# Side-chain changes in a minibinder against nucleoid-associated protein KDA52_24725

The target was nucleoid-associated protein KDA52_24725 from Planctomycetota.

Target sequence: MFKGLGNIAGIMKSAQQLQDRMGAMNDALAELRVEGTAGGGMVKIEATAQQKVTGCQIEEAIFAAGDREMIEELIVSAVNQALEKAKQAQAEQMSRMAGDLNLPGLGDMMQKFGMGGVPDDDDSSQTDEP

Starting minibinder: SPEVEAAVREIEAERAIKRRVLEIQYDFNMNNSGFGDRAEVRREYEASLRRVDRAAVRLKREVRAQ

This is the structural model for those sequences.
Amino acid sequence: MFKGLGNIAGIMKSAQQLQDRMGAMNDALAELRVEGTAGGGMVKIEATAQQKVTGCQIEEAIFAAGDREMIEELIVSAVNQALEKAKQAQAEQMSRMAGDLNLPGLGDMMQKFGMGGVPDDDDSSQTDEP
Amino acid sequence: SPEVEAAVREIEAERAIKRRVLEIQYDFNMNNSGFGDRAEVRREYEASLRRVDRAAVRLKREVRAQ
Repeated sequence: MFKGLGNIAGIMKSAQQLQDRMGAMNDALAELRVEGTAGGGMVKIEATAQQKVTGCQIEEAIFAAGDREMIEELIVSAVNQALEKAKQAQAEQMSRMAGDLNLPGLGDMMQKFGMGGVPDDDDSSQTDEP
Repeated sequence: SPEVEAAVREIEAERAIKRRVLEIQYDFNMNNSGFGDRAEVRREYEASLRRVDRAAVRLKREVRAQ
């Protein structure tokens, strides 16, 4: 009798709670908006906390000047700022949900089932062994 | 043997749960990864599924060889 295998009902209940929590997290992140700017606000980029860019606004003056390279640089800068803010908002939202539930128990389950990451040094164990 | 068959069923049940947990993690990572990371997320997911499946095959062989 495997002790870890004998707790299948508890593990299934925890997986269902994980699925519900991840669904709620996805919904919350999709609704959370951030803004990146460049050129003193002349370029503005909107993104979600899922790191999806949803909007771009460029002030008329910089567009009318016709300096393509400057516009391209400002867009890249504003996008990078928006995505950095999205990562920060994502981390804050995940921390808030962890505080709402018993994170140590859920965190342990996530690590036991690979939710804490995929180790790169396990590549040797996935060779062509049957 | 009834004990061997029960152990095999538990191994398969745990495999199924581990695959579901990996699927949940994959869906979350795909929705929340940045530009350019999606191929790696998929590759790691597929590798993890293979590891889970191969571990179950090995465990079932060991239980049946007892």

All structures and effects described here come from computation, and none was measured experimentally.

## The first helix and its supporting contacts

Step 1 introduced Lys18Met/Asn31Arg into the binder's first helix. The old residues had no assignable contacts, as the starting design lacked a reliable binding mode. The variant scored far above the start and became the reference, the best design so far and the basis for further changes. Met18 packed against target Met109, Met110, Phe113 and Met115, while Arg31 lay against target Asn26. A flexible, uncharged methionine plausibly suits that hydrophobic cluster better than lysine, although the two changes were not tested separately.

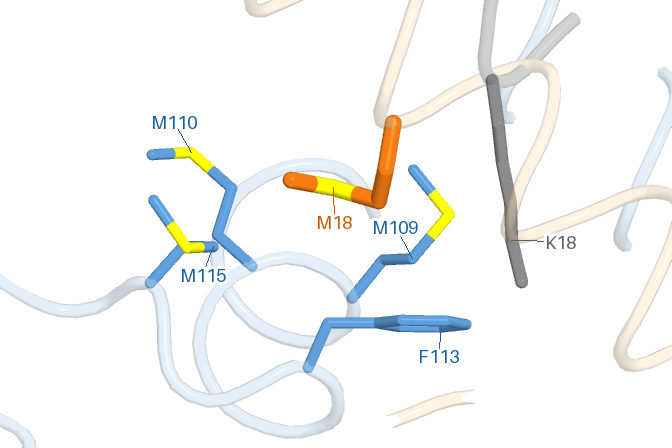
Lys18Met beside target Met109, Met110, Phe113 and Met115, with the old side chain gray, the new one orange and target residues blue. Here and below, any dashes link polar atoms that lie close in one sampled model; a bond that most other predictions lack is treated as absent in the text.

Step 2 made Gly34Arg/Arg51Met. Gly34, in the binder's loop, formed a backbone hydrogen bond to target Gln51, and Arg51, in the second helix, rested on target Met115. The pair scored below the reference. Met51 kept the Met115 contact, but Arg34 only grazed Gln51, so the lost hydrogen bond may explain the decline.

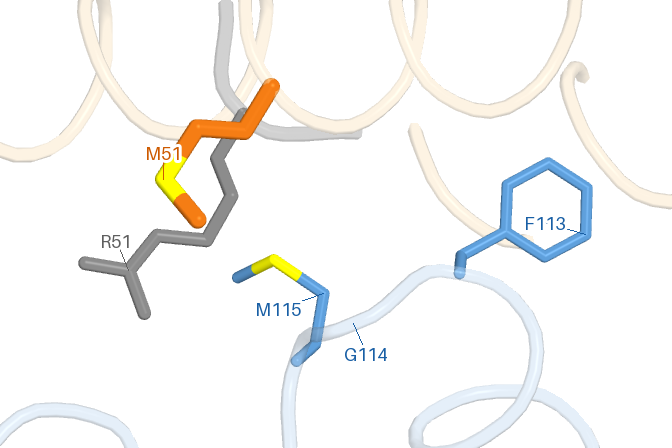
Arg51Met near target Phe113, Gly114 and Met115.

Step 3, Arg15Leu/Arg51Ala, replaced arginines that packed against target Phe113 and Met115, respectively. It was predicted to be very damaging, leaving no dependable model of the complex. Both changes shortened a side chain and removed a positive charge, and this step could not distinguish their effects.

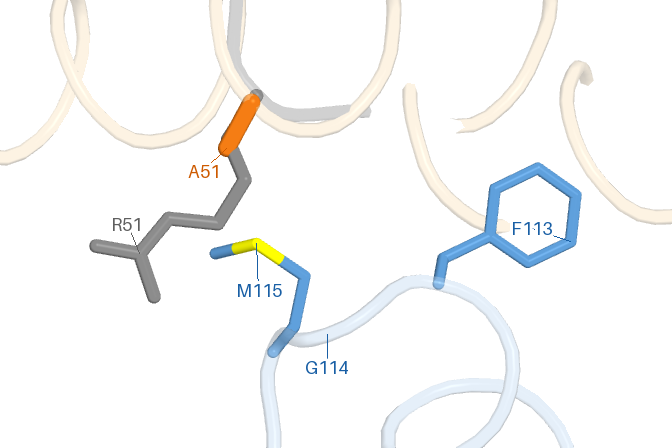
Arg51Ala overlaid on the reference pose, near target Phe113, Gly114 and Met115.

## Near the target's N-terminus

In step 4, Glu10Ala shortened a first-helix residue that touched target Gly4 and Ile8. The variant fell far below the reference and could not be placed reliably on the target. Alanine probably lacked the reach to cover this patch, though the lost charge may also have mattered.

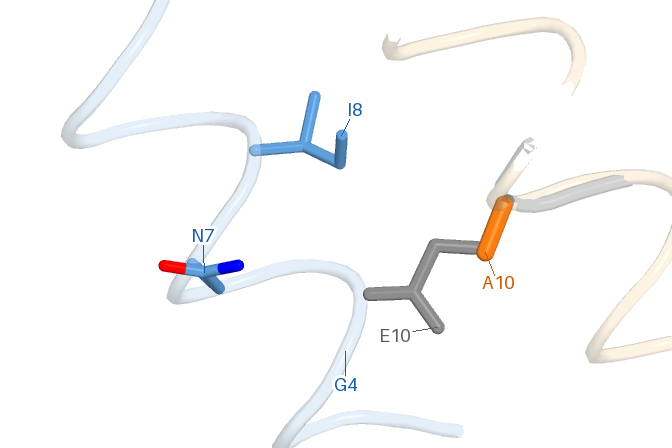
Glu10Ala overlaid on the reference pose, near target Gly4, Asn7 and Ile8.

Step 5, Ala13Tyr, enlarged a residue one turn along, also in contact with target Ile8. The change was predicted to be harmful. Tyr13 still packed against Ile8 but found no new partner, suggesting that the ring added bulk without useful burial.

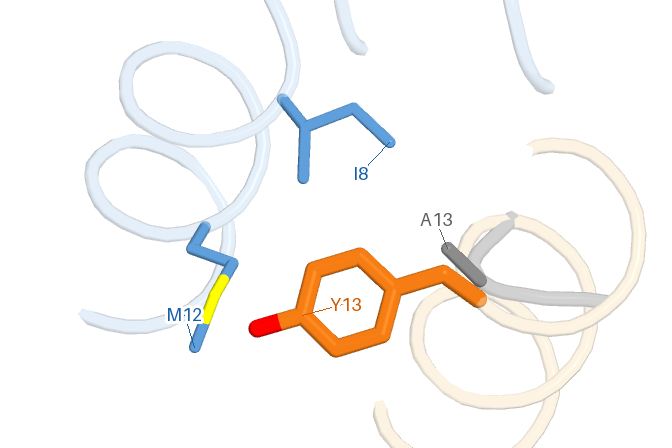
Ala13Tyr beside target Ile8 and Met12.

## The central pocket and its polar rim

Step 6 tested Phe28Asn. Late in the first helix, Phe28 sat among target Met22, Met25, Asn26, Leu29 and Met94. The prediction was strongly unfavorable, with no well-defined complex. A small polar amide was presumably a poor substitute for an aromatic ring in this largely hydrophobic pocket.

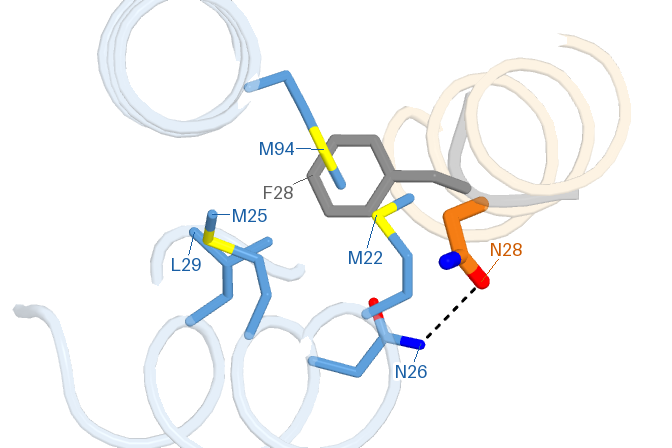
Phe28Asn among target Met22, Met25, Asn26, Leu29 and Met94.

Step 7 combined Phe28Val/Asn32Tyr/Ala56Met. Besides the pocket residue, it replaced Asn32, which hydrogen-bonded to target Asn26 and Gln50 and made backbone hydrogen bonds to target Gln51 and Gln90. Ala56, in the second helix, only brushed target Phe113. This variant also scored far below the reference, and its placement was uncertain. Valine could have underfilled the pocket and tyrosine could have disrupted the polar network, but no change was isolated.

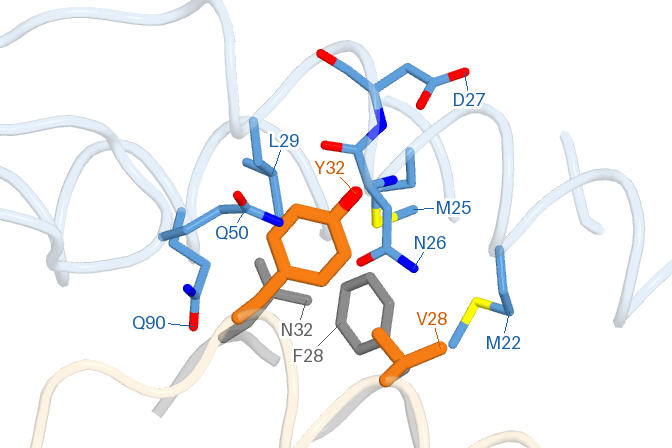
Asn32Tyr and Phe28Val overlaid on the reference pose, near target Met22, Met25, Asn26, Leu29, Gln50 and Gln90.

## Around target Phe113 and Met115

Step 8 introduced Arg31Gly/Ser48Thr/Arg51Glu. Arg31 lay against target Asn26, while Ser48 and Arg51 contacted target Met115 from the second helix. The set was predicted to be highly damaging and gave no reliable binding mode. Glycine may have destabilized the first helix, and the charge reversal at position 51 may have been unfavorable beside the target's acidic tail.

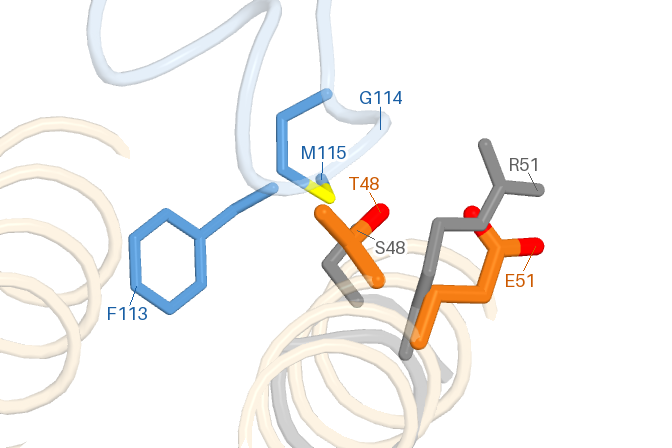
Arg51Glu and Ser48Thr overlaid on the reference pose, near target Phe113, Gly114 and Met115.

Step 9 examined Arg15Leu alone, at the first-helix position that touched target Phe113. It ranked far below the reference, without a credible placement. This change was therefore sufficient to cause a loss like that in step 3, leaving the effect of Arg51Ala unresolved. Arginine's long, cationic side chain may suit the aromatic ring in a way that leucine does not.

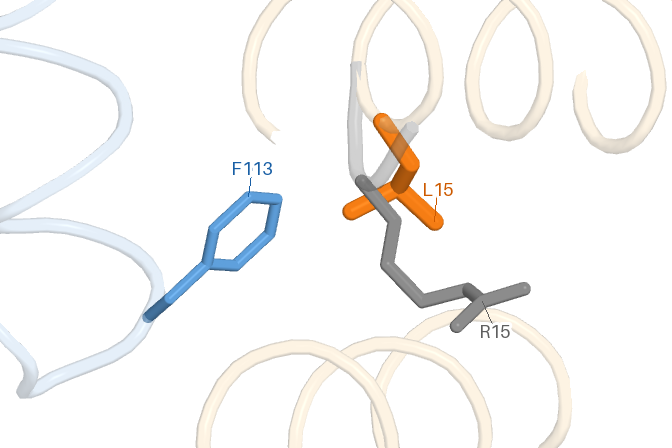
Arg15Leu beside target Phe113.

## Along the first helix and into the loop

In step 10, Arg20Phe replaced a mid-helix residue that hydrogen-bonded to target Gln19. The change was predicted to be advantageous and was carried forward in a new reference. Phe20 packed against target Met12, Ala15 and Gln19, although binder Ile24 lost its contact with target Leu18. Covering this nonpolar stretch of target helix apparently outweighed an exposed hydrogen bond.

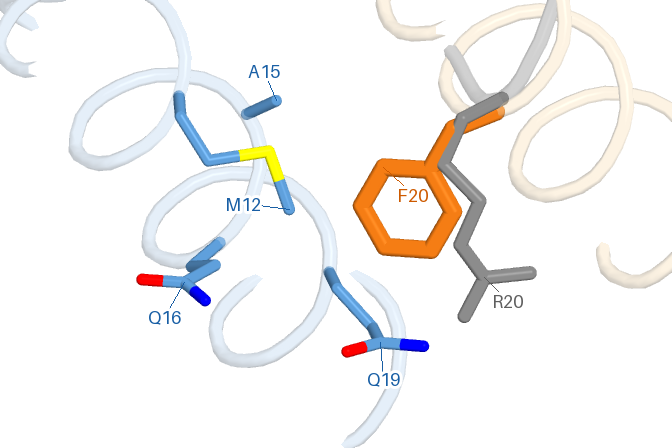
Arg20Phe beside target Met12, Ala15, Gln16 and Gln19.

Step 11 reversed two charges with Glu14Lys/Arg31Glu. Glu14 formed a salt bridge with target Lys112 and packed against target Ile8, Met109 and Phe113, whereas Arg31 now only skimmed target Asn26 and Gln50. The variant scored far lower, and no convincing complex emerged. Repulsion between Lys14 and target Lys112 is a likely cause, but Arg31Glu may have contributed.

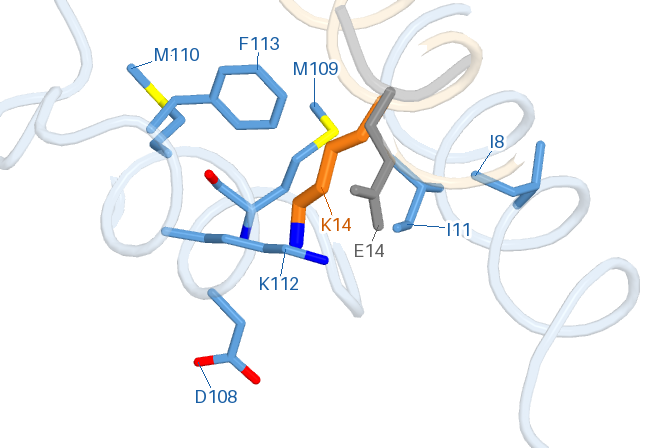
Glu14Lys overlaid on the reference pose, near target Ile8, Met109, Lys112 and Phe113.

Step 12 made Ile17Leu/Asn32Phe/Ser33Asn. Ile17 packed against target Ile11, Met12 and Met109, Asn32 held its polar network, and loop residue Ser33 lightly touched target Gln50 and Gln51. The combination was predicted to be very harmful, with no settled binding mode. Phenylalanine cannot reproduce the side-chain hydrogen bonds of Asn32, which offers an explanation without clearing the other changes.

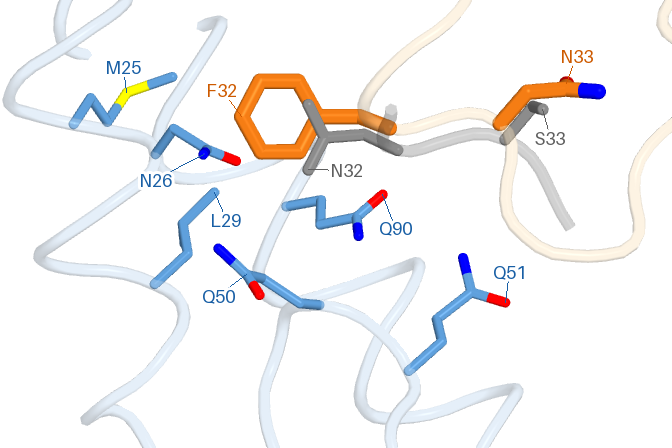
Asn32Phe and Ser33Asn near target Asn26, Leu29, Gln50, Gln51 and Gln90.

Step 13 applied Glu10Lys/Ala55Trp/Ala56Val. Glu10 contacted target Gly4 and Ile8, while in the second helix Ala55 packed against target Phe113 and Ala56 grazed it. The result lay far below the reference, and the binder's position was unresolved. Tryptophan may have crowded Phe113. Together with step 4, the result was also consistent with a preference for glutamate at position 10.

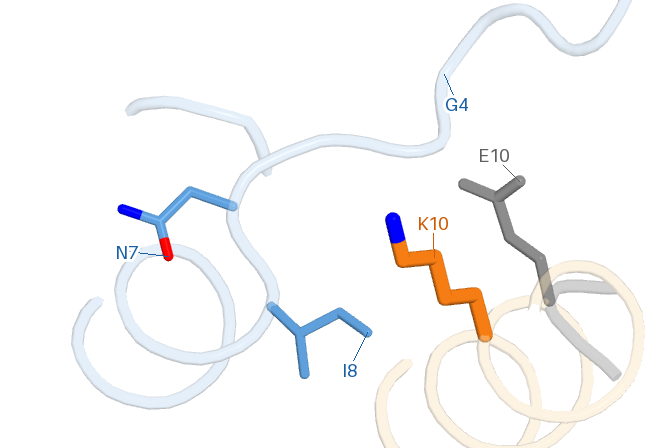
Glu10Lys near target Gly4, Asn7 and Ile8.

Step 14 introduced Leu22Phe/Gln25Phe/Phe35Pro. Leu22 made only marginal contact with target Met115, and neither Gln25 nor Phe35, at the start of the second helix, touched the target consistently. The set was predicted to be helpful and became the reference. Phe22 packed against Met115, Phe25 reached target Leu18 and Met22, and Pro35 made no stable contact. Binder Ile24 and Arg51 also regained contact with target Leu18 and Met115, respectively. The rings probably extended the hydrophobic interface, and proline may have suited the helix start, but the gain belonged to the set as a whole.

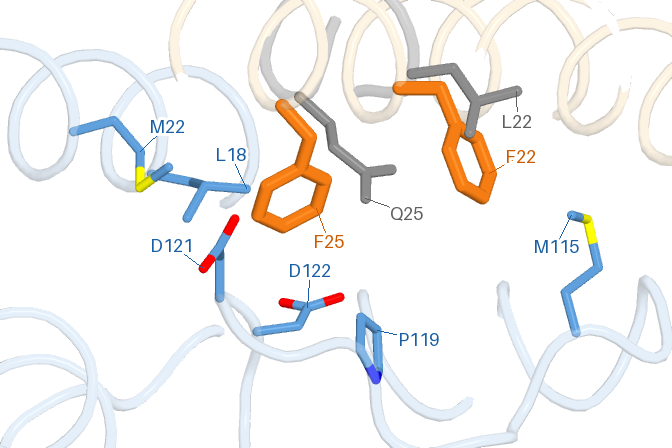
Gln25Phe and Leu22Phe near target Leu18, Met22 and Met115.

Step 15 tested Arg15Glu/Ile24Leu/Asn32Lys. Arg15 contacted target Phe113, Ile24 packed against target Leu18, Gln19 and Met22, and Asn32 bonded to the polar rim of the pocket. The variant scored far below the reference, although it kept a defined binding mode. Glu15 still touched Phe113, Leu24 lost Met22, and Lys32 merely rested against target Gln90. The vanished hydrogen bonds were a plausible cause, as was the loss of arginine at position 15, given step 9.

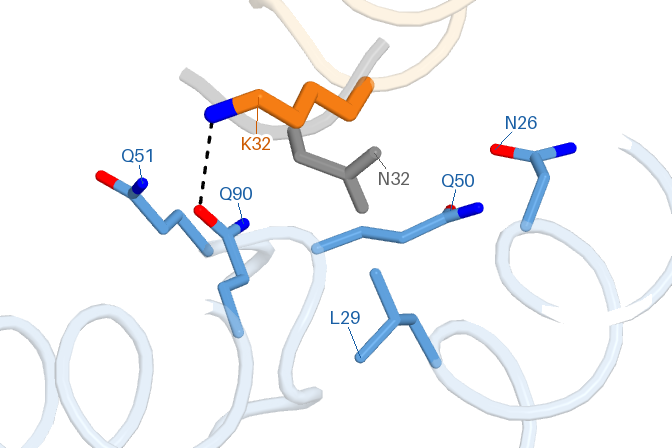
Asn32Lys near target Asn26, Leu29, Gln50, Gln51 and Gln90.

## Peripheral positions and the hydrophobic face

In step 16, Asp37Glu lengthened a second-helix residue that had only slight contact with target Lys87. The change was predicted to be severely damaging, and the complex was no longer modelled with confidence. The contacts did not explain so large an effect from so conservative a change.

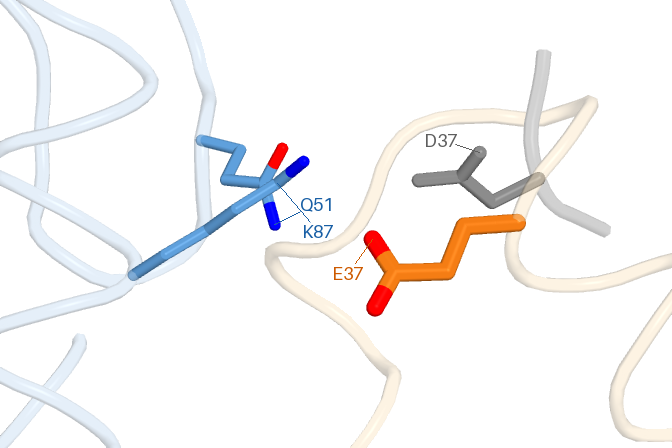
Asp37Glu overlaid on the reference pose, near target Gln51 and Lys87.

Step 17 made Met18Asn/Phe22Lys/Phe28Met. Met18 engaged target Met109, Met110, Phe113 and Met115, Phe22 lay on Met115, and Phe28 filled the central pocket. The variant dropped far below the reference and had no reliable placement. Polar groups at positions 18 and 22 probably mismatched the hydrophobic cluster, so methionine at position 28 could not be judged alone.

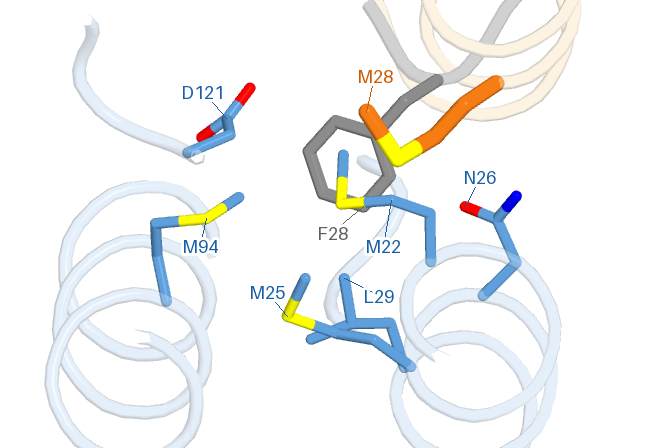
Phe28Met overlaid on the reference pose, near target Met22, Met25, Asn26, Leu29 and Met94.

Step 18 combined Pro2Glu/Ala6Glu/Ser33Ala. Pro2 and Ala6, early in the first helix, had no persistent target contacts, and Ser33 grazed target Gln50 and Gln51. The changes were predicted to be tolerated but brought no clear gain and were not kept. Glu2 made no stable contact, Glu6 brushed target Lys3, and Ala33 touched the same glutamines as serine. Binder Asp37 gained a salt bridge to target Lys87 while binder Glu10 lost target Ile8, shifts that may have offset each other.

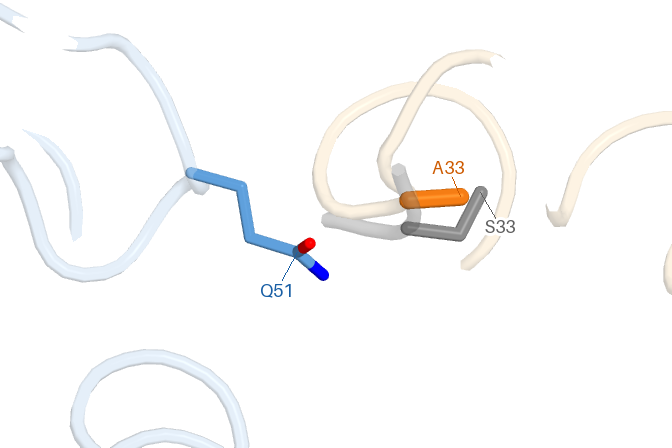
Ser33Ala beside target Gln51.

## What the predictions favor

The best design came from step 14 and carried Lys18Met/Arg20Phe/Leu22Phe/Gln25Phe/Asn31Arg/Phe35Pro. It scored far above the start, with a confidently predicted interface.

Its sequence: SPEVEAAVREIEAERAIMRFVFEIFYDFNMRNSGPGDRAEVRREYEASLRRVDRAAVRLKREVRAQ

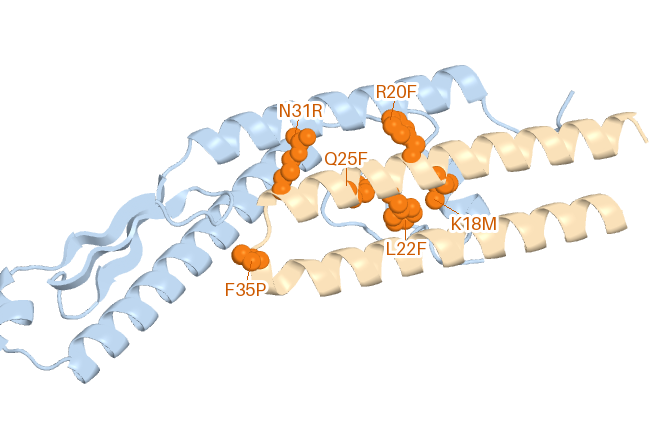
The final complex, with the target pale blue, the binder pale orange and side chains that differ from the start as orange spheres.

The predictions favored a long hydrophobic face on the binder's first helix. Phe28 in the pocket around target Met22, Met25, Leu29 and Met94, and Phe20 over target Met12 and Ala15, had support from single changes. Met18 and Phe22 at the target's Met109 to Met115 cluster, and Phe25 on target Leu18 and Met22, were supported only in combination. Binder Ile17, Val21 and Ile24 completed this face, while Arg51, Val52, Ala55 and Leu59 on the second helix flanked target Phe113 and Met115.

Around this face, the models favored specific polar residues: Glu10 near target Ile8, Glu14 paired with target Lys112, Arg15 on target Phe113, and Asn32 and Gly34 hydrogen-bonded to the pocket rim. Asp37 was preferred to glutamate for unclear reasons. The predictions argued against polar residues in the hydrophobic sites, tyrosine at position 13, and leucine at position 15. Charge reversals at positions 10, 14, 15, 31 and 51 and larger residues at 32 and 34 also appeared best avoided, although those were tested only alongside other changes.